# Fitting a minibinder to the aromatic face of an Imm33-like protein

One tyrosine stands out at this site on the target, an Imm33-like domain-containing protein from Bacteroidota. It sits on a strand among other aromatic and acidic residues, where it meets both the N-terminal loop and helix 3 of a 79-residue minibinder.

Target sequence: MTWKEYEEVQKQICKENGADWQATPPDFIIGLATNLDKTPIYGVRDVRSDKTSGWYIWSGEYSAADDFYKPVCAAHLVDLFPPIVHYLGLAEGWRFIIDKDGYEDIWYEQD

Starting binder: QDYLRDYKDNAPEISRLVSIGDVVADPDLAEEFDEQVREMIERDGPRFVRALIQYMDAHPGQFSAEQRARVFAAARAAR

Structure prediction before any mutation:
Amino acid sequence: MTWKEYEEVQKQICKENGADWQATPPDFIIGLATNLDKTPIYGVRDVRSDKTSGWYIWSGEYSAADDFYKPVCAAHLVDLFPPIVHYLGLAEGWRFIIDKDGYEDIWYEQD
Amino acid sequence: QDYLRDYKDNAPEISRLVSIGDVVADPDLAEEFDEQVREMIERDGPRFVRALIQYMDAHPGQFSAEQRARVFAAARAAR
């Protein structure tokens, strides 16, 4: 599946939730915690910057440690956890919790 | 992001769930656990589910695998 095909899925998810679609270019940076083999997976989209998408994604226990997030290009998620890519079009202020058994919670909460 | 700290507002409710005990060995405790989760979801909505999931991830020894499975089943049913 091409990145543009993923974007069409993202637009549908945005439409279903009343969110604006906001692109995450495949070369933009996501803050990705290690150990994504746990569930559920959490995502929060903060304000984007020059080459960062604003996305912070983790599973399991959250940590405020400086090294909790690793910078990863968004395109790498296609190889690591493809279902996450479907949510990357949600605009700043949007959040999600998903698991592999069909739990899905998508909401807006601007800090 | 500080949304993980919102479970502090639900600490009494979460403590009650922890105290219910062995839901595998006792069907009455399982029914009580399910009812308590459902009531809290009805009262507080998805915010309670978010808080409970975060708490379980931060305290893996306090909930059995069966209790965790029951929480997700209740959350899916409430959607």
């Amino acid at each position: 599946m091409t990145w543009k095909e993923y974007e069409e899925v993202q637009k549908q998810i945005c439409k279903e939730n009343g969110a604006d679609w906001q692109a995450t270019p495949p070369d933009f940076i996501i803050g990705l915690a290690t150990n994504l083999d746990k569930t559920p997976i959490y995502g929060v989209r903060d304000v984007r910057s020059d080459k960062t998408s604003g996305w912070y994604i983790w599973s399991g226990e959250y940590s405020a440690a400086d090294d909790f997030y690793k910078p990863v290009c968004a395109a790498h998620l296609v190889d690591l956890f493809p279902p996450i890519v479907h949510y990357l079009g949600l605009a700043e202020g949007w959040r999600f919790i998903i698991d592999k058994d069909g739990y899905e919670d998508i909401w807006y909460e601007q800090d | 992001q500080d949304y993980l700290r919102d479970y502090k507002d639900n600490a009494p409710e979460i403590s009650r769930l922890v105290s219910i005990g062995d839901v595998v060995a006792d069907p009455d405790l399982a029914e009580e656990f399910d009812e308590q989760v459902r009531e809290m979801i009805e009262r507080d909505g998805p915010r309670f589910v978010r808080a409970l999931i975060q708490y379980m991830d931060a305290h893996p020894g306090q909930f059995s695998a069966e209790q965790r499975a029951r929480v997700f089943a209740a959350a899916r049913a409430a959607r």

That tyrosine is the target's Tyr42. Each trial makes replacements in the best binder so far, called the baseline. All structures and outcomes come from comparing computed models of the complex, and none is measured.

## Trial 1: Positions 1, 3 and 54

The binder takes Gln1 to Glu and Tyr3 to Phe in its N-terminal loop, plus Gln54 to Asn in helix 3. Gln1 hydrogen-bonds to target Asp46, Tyr3 lies against target Tyr42, Val44, Trp58 and Trp107, and Gln54 also meets Tyr42.

The variant ranks lower and is dropped. It has no reliable placement on the target. Repulsion between Glu1 and target Asp46 is plausible, but the replacements cannot be judged separately.

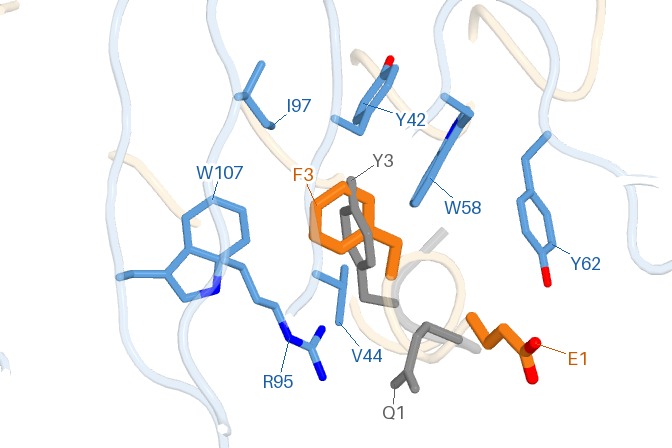
Tyr3 to Phe and Gln1 to Glu, with old side chains gray, new ones orange, and target residues including Tyr42, Trp58 and Trp107 blue. These views use one predicted model apiece and draw its polar contacts as dashes; the text follows the consensus of the predictions, so the two can differ.

## Trial 2: Positions 50 and 57

Helix 3 receives Arg50 to Leu and Asp57 to Arg. Arg50 forms a salt bridge with target Asp105 and rests on Ile97 and Trp107, while Asp57 hydrogen-bonds to target Tyr42 and touches Gly60.

Predicted affinity decreases, so the baseline stays. The binder's position becomes uncertain, perhaps because the pair gives up polar anchors along the helix.

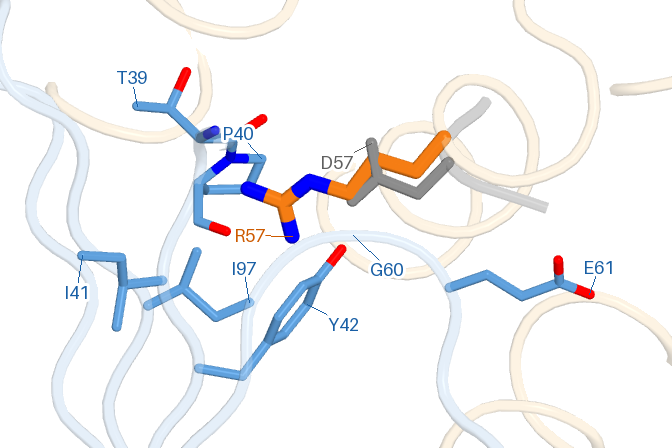
Asp57 to Arg, overlaid on the earlier pose, near target Tyr42, Gly60 and Glu61.

## Trial 3: Position 72

Phe72 to Gln changes a helix 4 residue that lies against target Pro40 and Tyr103.

This is predicted to be deleterious, and Phe72 stays. No convincing docked arrangement emerges. A flexible, polar amide probably covers the proline and tyrosine rings less well than a phenyl group does.

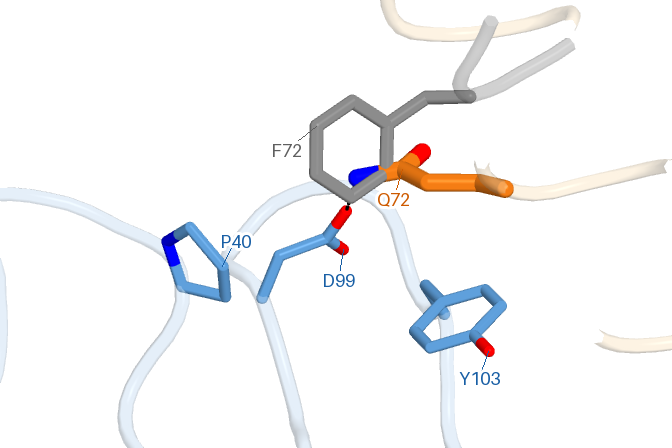
Phe72 to Gln beside target Pro40, Asp99 and Tyr103.

## Trial 4: Positions 1, 4 and 79

The terminal loops take Gln1 to Met, Leu4 to Phe and Arg79 to Gln. Gln1 hydrogen-bonds to target Asp46, Leu4 rests on target Trp58, and Arg79 grazes target Tyr103 and Glu104.

Predicted affinity increases, and all three enter the baseline. Phe4 reaches target Tyr42, Arg95, Ile97 and Trp107. Gln79 lies on target Tyr103 and hydrogen-bonds to the Glu104 backbone, while Met1 only brushes target Tyr62. Binder Arg47 loses its salt bridge to target Glu109. Broader aromatic packing and a better-seated C-terminus could both contribute.

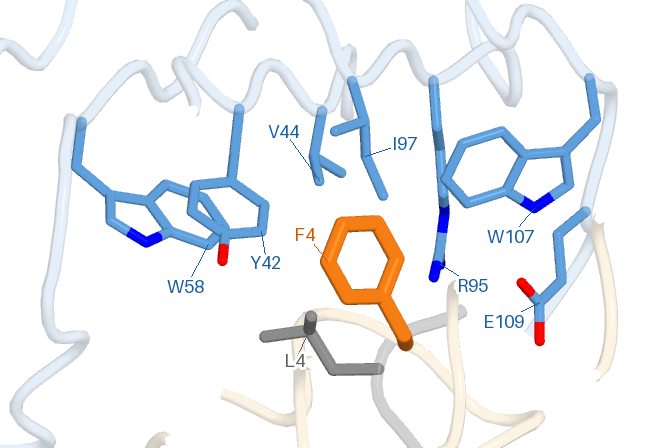
Leu4 to Phe, with the old binder overlaid on the new pose, among target Tyr42, Trp58, Arg95 and Trp107.

## Trial 5: Positions 2, 24 and 49

Asp2 to Asn and Val24 to Ala fall in loops, and Val49 to Ala in helix 3. Asp2 grazes target Arg95, Val24 has no lasting target contact, and Val49 leans on target Tyr103.

The combination ranks higher and is carried forward. Asn2 skims target Tyr62. Ala49 scarcely reaches target Tyr103, which binder Ile53 now contacts, and binder Tyr3 gains target Tyr56 and Tyr69. Less negative charge near an acidic surface may help, as may extra room for helix 3, but neither is isolated.

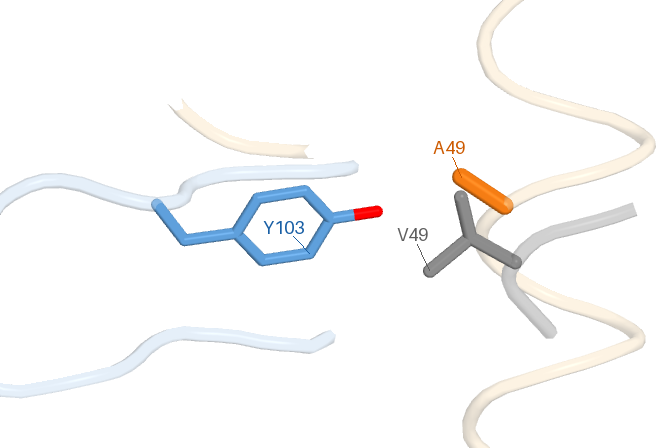
Val49 to Ala next to target Tyr103.

## Trial 6: Positions 57 and 60

Asp57 to Asn in helix 3 accompanies Pro60 to Glu in the following loop. Asp57 hydrogen-bonds to target Tyr42 and touches Gly60, while Pro60 rests against target Glu61.

Predicted affinity is much lower, and both are discarded. Asn57 shifts to target Pro40, and Glu60 forms a salt bridge with target Lys38. The hydrogen bond from position 57 disappears, as does binder Arg76's bridge to target Asp99. The new ion pair apparently cannot make up for the disturbed fit.

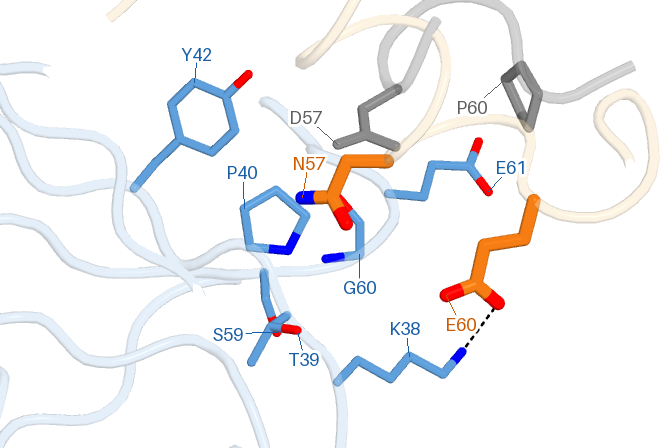
Asp57 to Asn and Pro60 to Glu near target Lys38, Pro40, Tyr42 and Glu61.

## Trial 7: Position 8

Lys8 to Pro alters an N-terminal loop residue with no consistent target contact.

The replacement is predicted to be beneficial and joins the baseline. Pro8 also stays off the target, but binder Tyr3 now lies against target Asp46, and binder Arg5 forms a salt bridge with target Glu109. Proline restricts the backbone, so it may hold the loop in a shape that presents these neighbours well.

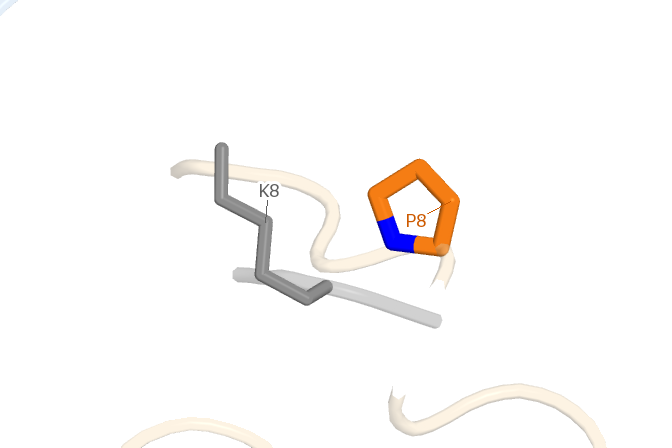
Lys8 to Pro, with the old binder overlaid on the new pose and no target residue close enough to draw.

## Trial 8: Position 22

Asp22 to Glu lengthens a helix 1 side chain that has no steady partner on the target.

The variant ranks lower, so Asp22 remains. Glu22 finds no partner either, yet binder Tyr3 loses its packing against target Asp46, Tyr56 and Tyr69. The contacts do not show how the effect travels that far.

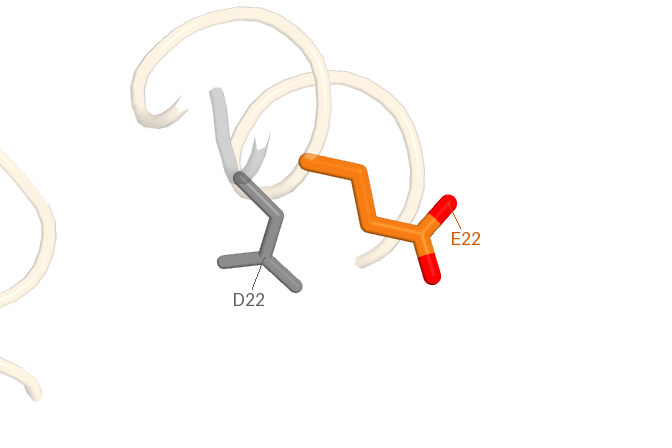
Asp22 to Glu, with the old binder superposed on the new pose and no target residue nearby.

## Trial 9: Position 20

Ile20 to Leu, also in helix 1, moves the branch point of a side chain outside the interface.

Predicted affinity is lower, and the baseline is unchanged. Leu20 remains off the target, while binder Tyr3 loses target Tyr69 and binder Tyr7 loses its hydrogen bond to target Glu109. Altered packing within the binder might shift the loop.

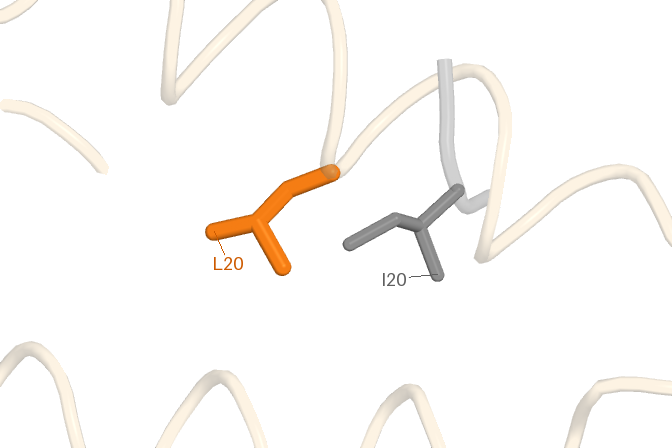
Ile20 to Leu, with the old binder placed on the new pose and no target residue in drawing range.

## Trial 10: Positions 4, 60 and 79

The loop replacements are Phe4 to Tyr, Pro60 to Leu and Gln79 to Phe. In the current baseline, Phe4 nestles among target Tyr42, Trp58 and Tyr62. Pro60 meets target Glu61, and Gln79 engages target Tyr103 and the Glu104 backbone.

This set ranks far lower and is dropped. The binder cannot be placed with confidence. An added hydroxyl may fit poorly among the rings, and a phenylalanine side chain lacks glutamine's hydrogen-bonding groups, but the cause is unresolved.

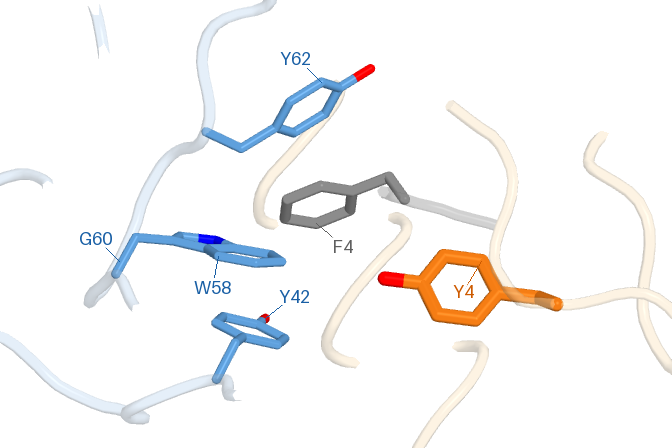
Phe4 to Tyr, overlaid on the earlier pose, with target Tyr42, Trp58, Gly60 and Tyr62.

## Trial 11: Positions 2 and 75

Asn2 to Leu changes a loop residue now resting on target Tyr62. Ala75 to Glu changes a helix 4 residue lying against target Tyr103.

The pair is predicted to be strongly deleterious, and neither is kept. No dependable binding mode appears. Glu75 could crowd target Tyr103 and bring charge to an acidic region, although Leu2 may share the responsibility.

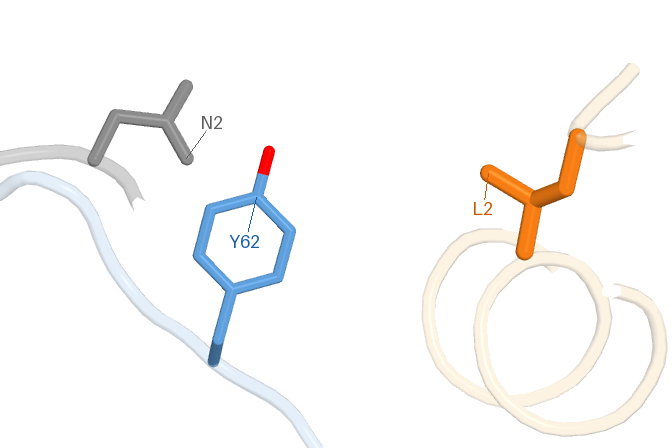
Asn2 to Leu, superposed on the earlier pose, beside target Tyr62.

## Trial 12: Position 44

Asp44 to Gly removes a helix 2 side chain with no persistent target contact.

Predicted affinity decreases sharply, so Asp44 stays. Gly44 is likewise off the interface, but binder Ile53 loses its packing and backbone hydrogen bond with target Tyr42, and binder Tyr7 loses its bond to target Glu109. Glycine may loosen helix 2 and unsettle the helix that follows.

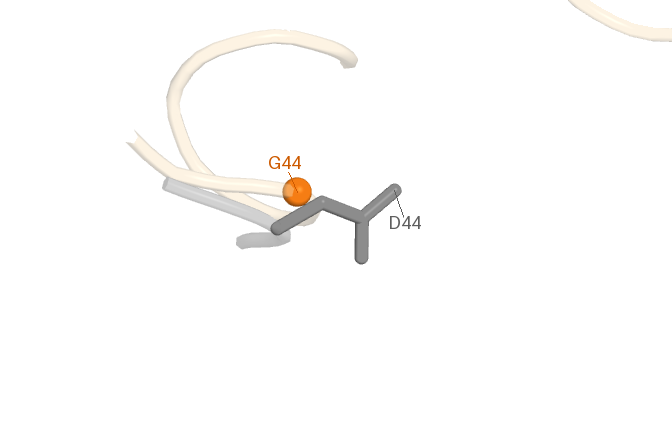
Asp44 to Gly, with no target residue near enough to show.

## Trial 13: Positions 7 and 49

Tyr7 to Lys in the loop comes with Ala49 to Val, a reversion in helix 3. Tyr7 hydrogen-bonds to target Glu109, and Ala49 just brushes target Tyr103.

The result ranks lower and is set aside. Val49 regains its packing against target Tyr103, but Lys7 finds no stable partner despite its positive charge. Binder Tyr3 and Arg5 also lose some packing, suggesting a less well-seated loop.

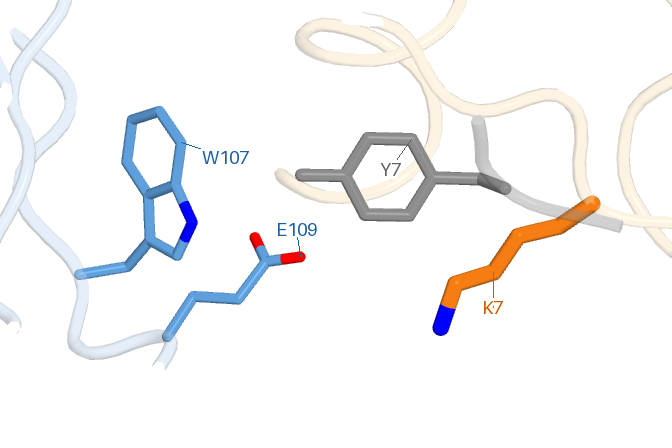
Tyr7 to Lys near target Trp107 and Glu109.

## Trial 14: Positions 50 and 53

Helix 3 takes Arg50 to Phe and Ile53 to Leu. Arg50 pairs with target Asp105 and lies on Trp107, while Ile53 fits against target Tyr42, Ile97 and Tyr103.

Predicted affinity is far lower, and the baseline holds. The model gives no trustworthy placement. Phenylalanine cannot form the salt bridge, and leucine's different branching may fit the hydrophobic patch poorly. Either could account for the loss.

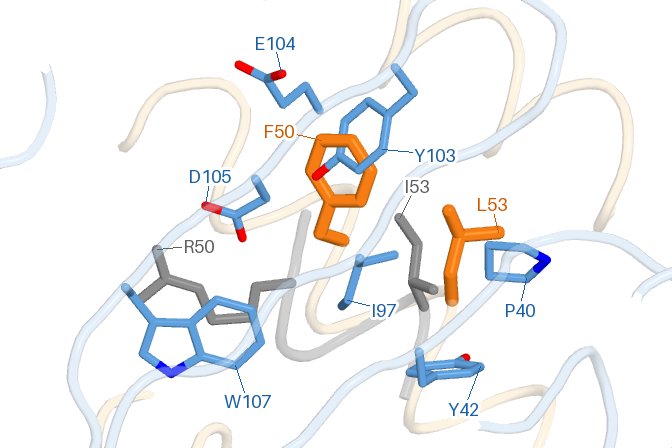
Arg50 to Phe and Ile53 to Leu, overlaid on the earlier pose, with target Tyr42, Ile97, Tyr103, Asp105 and Trp107.

## Trial 15: Positions 10 and 20

Asn10 to Phe in the N-terminal loop is combined with Ile20 to Leu in helix 1. Neither old residue has a steady target contact.

Together they rank higher and become the baseline. Both new side chains stay off the target. Binder Arg50 adds packing against target Asp105, while binder Tyr3 loses target Tyr69. Since Leu20 alone ranks lower against the same baseline, Phe10 makes the difference, at least alongside Leu20. Better internal packing is possible, but the interface contacts explain little.

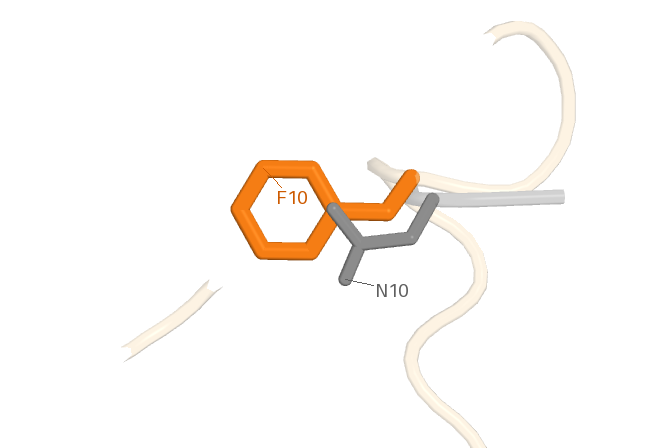
Asn10 to Phe, with no target residue within drawing distance.

## Trial 16: Position 7

Tyr7 to Phe removes the hydroxyl from a loop residue that now only grazes target Trp107 and Glu109.

The replacement is predicted to be strongly deleterious, so Tyr7 is retained. Phe7 makes no lasting target contact. The hydrogen bond to target Glu109 in earlier models suggests that the hydroxyl helps position the loop, which also fits the Lys7 variant. Such light contact does not explain the size of the drop, however.

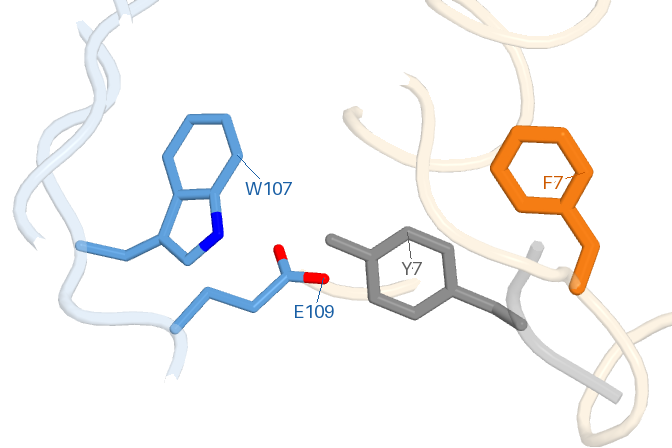
Tyr7 to Phe beside target Trp107 and Glu109.

## Trial 17: Positions 5, 53 and 72

Arg5 to Asn, Ile53 to Glu and Phe72 to Tyr span the loop and helices 3 and 4. Arg5 pairs with target Glu109, Ile53 contacts target Tyr42, Ile97 and Tyr103, and Phe72 covers target Pro40.

The variant ranks far lower and is discarded. Its docking is too uncertain to interpret. Burying a carboxylate at position 53 is a likely cost, though the lost arginine and added hydroxyl may also matter.

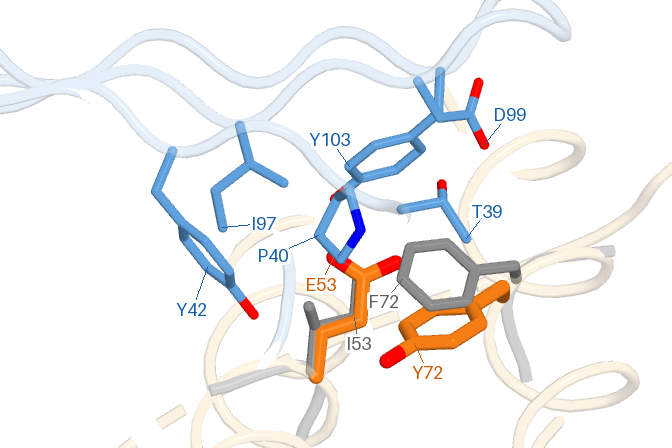
Ile53 to Glu and Phe72 to Tyr, placed on the earlier pose, near target Pro40, Tyr42, Ile97 and Tyr103.

## Trial 18: Positions 5 and 68

Arg5 to Glu reverses the loop charge paired with target Glu109. Arg68 to Leu replaces a helix 4 residue that hydrogen-bonds to the backbone of target Thr39.

Predicted affinity decreases greatly, and neither is adopted. Both new residues lose steady contact with the target. Binder Asp6 ends up near the like-charged target Glu109, and binder Tyr3 loses its hold on target Asp46. Lost polar anchors and charge repulsion probably combine.

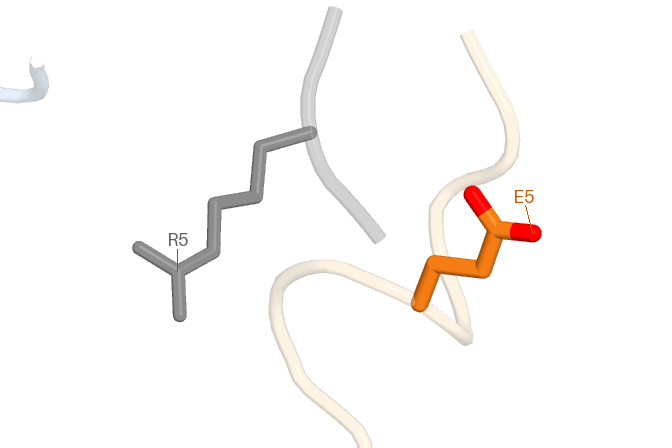
Arg5 to Glu, with the old binder overlaid on the new pose and no target residue close enough to include.

## The resulting design

The best design is the one from trial 15, whose predicted affinity is far higher than the starting binder's and whose interface is modelled with confidence. It carries Met1, Asn2, Phe4, Pro8, Phe10, Leu20, Ala24, Ala49 and Gln79.

Final binder: MNYFRDYPDFAPEISRLVSLGDVAADPDLAEEFDEQVREMIERDGPRFARALIQYMDAHPGQFSAEQRARVFAAARAAQ

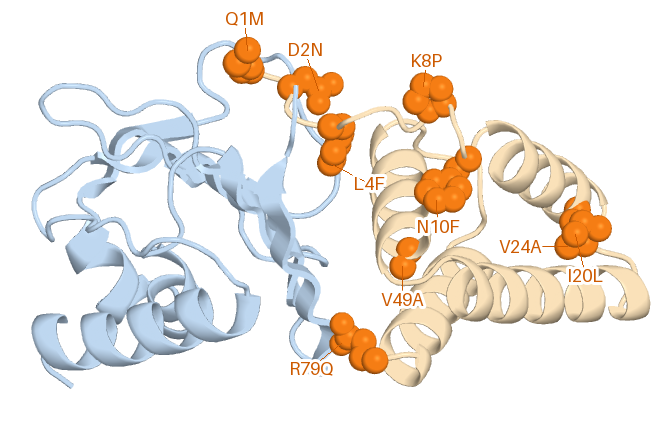
The final complex, with the target pale blue, the binder pale orange and side chains that differ from the start as orange spheres.

## What this target wants from a binder

The predictions favor an aromatic loop laid across the target's rings. Binder Tyr3 lies against target Val44, Tyr56 and Trp58 and hydrogen-bonds to Asp46, while binder Phe4 meets target Tyr42, Trp58 and Tyr62. The helices supply nonpolar side chains: Ile53 against target Tyr42, Ile97 and Tyr103, Phe72 over target Pro40, and small Ala75 beside target Tyr103.

Around this patch, the favored design matches acids with arginines. Binder Arg5 pairs with target Glu109, Arg50 with target Asp105, and Arg76 with target Asp99 and Asp101. Binder Asp57 hydrogen-bonds to target Tyr42, and binder Arg68 and Gln79 to the target backbone. Many of these roles rest on modelled contacts and grouped replacements, so individual preferences remain tentative.

The predictions also favor residues that may shape the binder while making little or no target contact: Tyr7, Pro8, Phe10 together with Leu20, and the aspartates at 22 and 44. They argue against stripping the interface arginines, putting acids or amides at the nonpolar helix contacts, removing the hydroxyl at position 7, or placing glycine at position 44.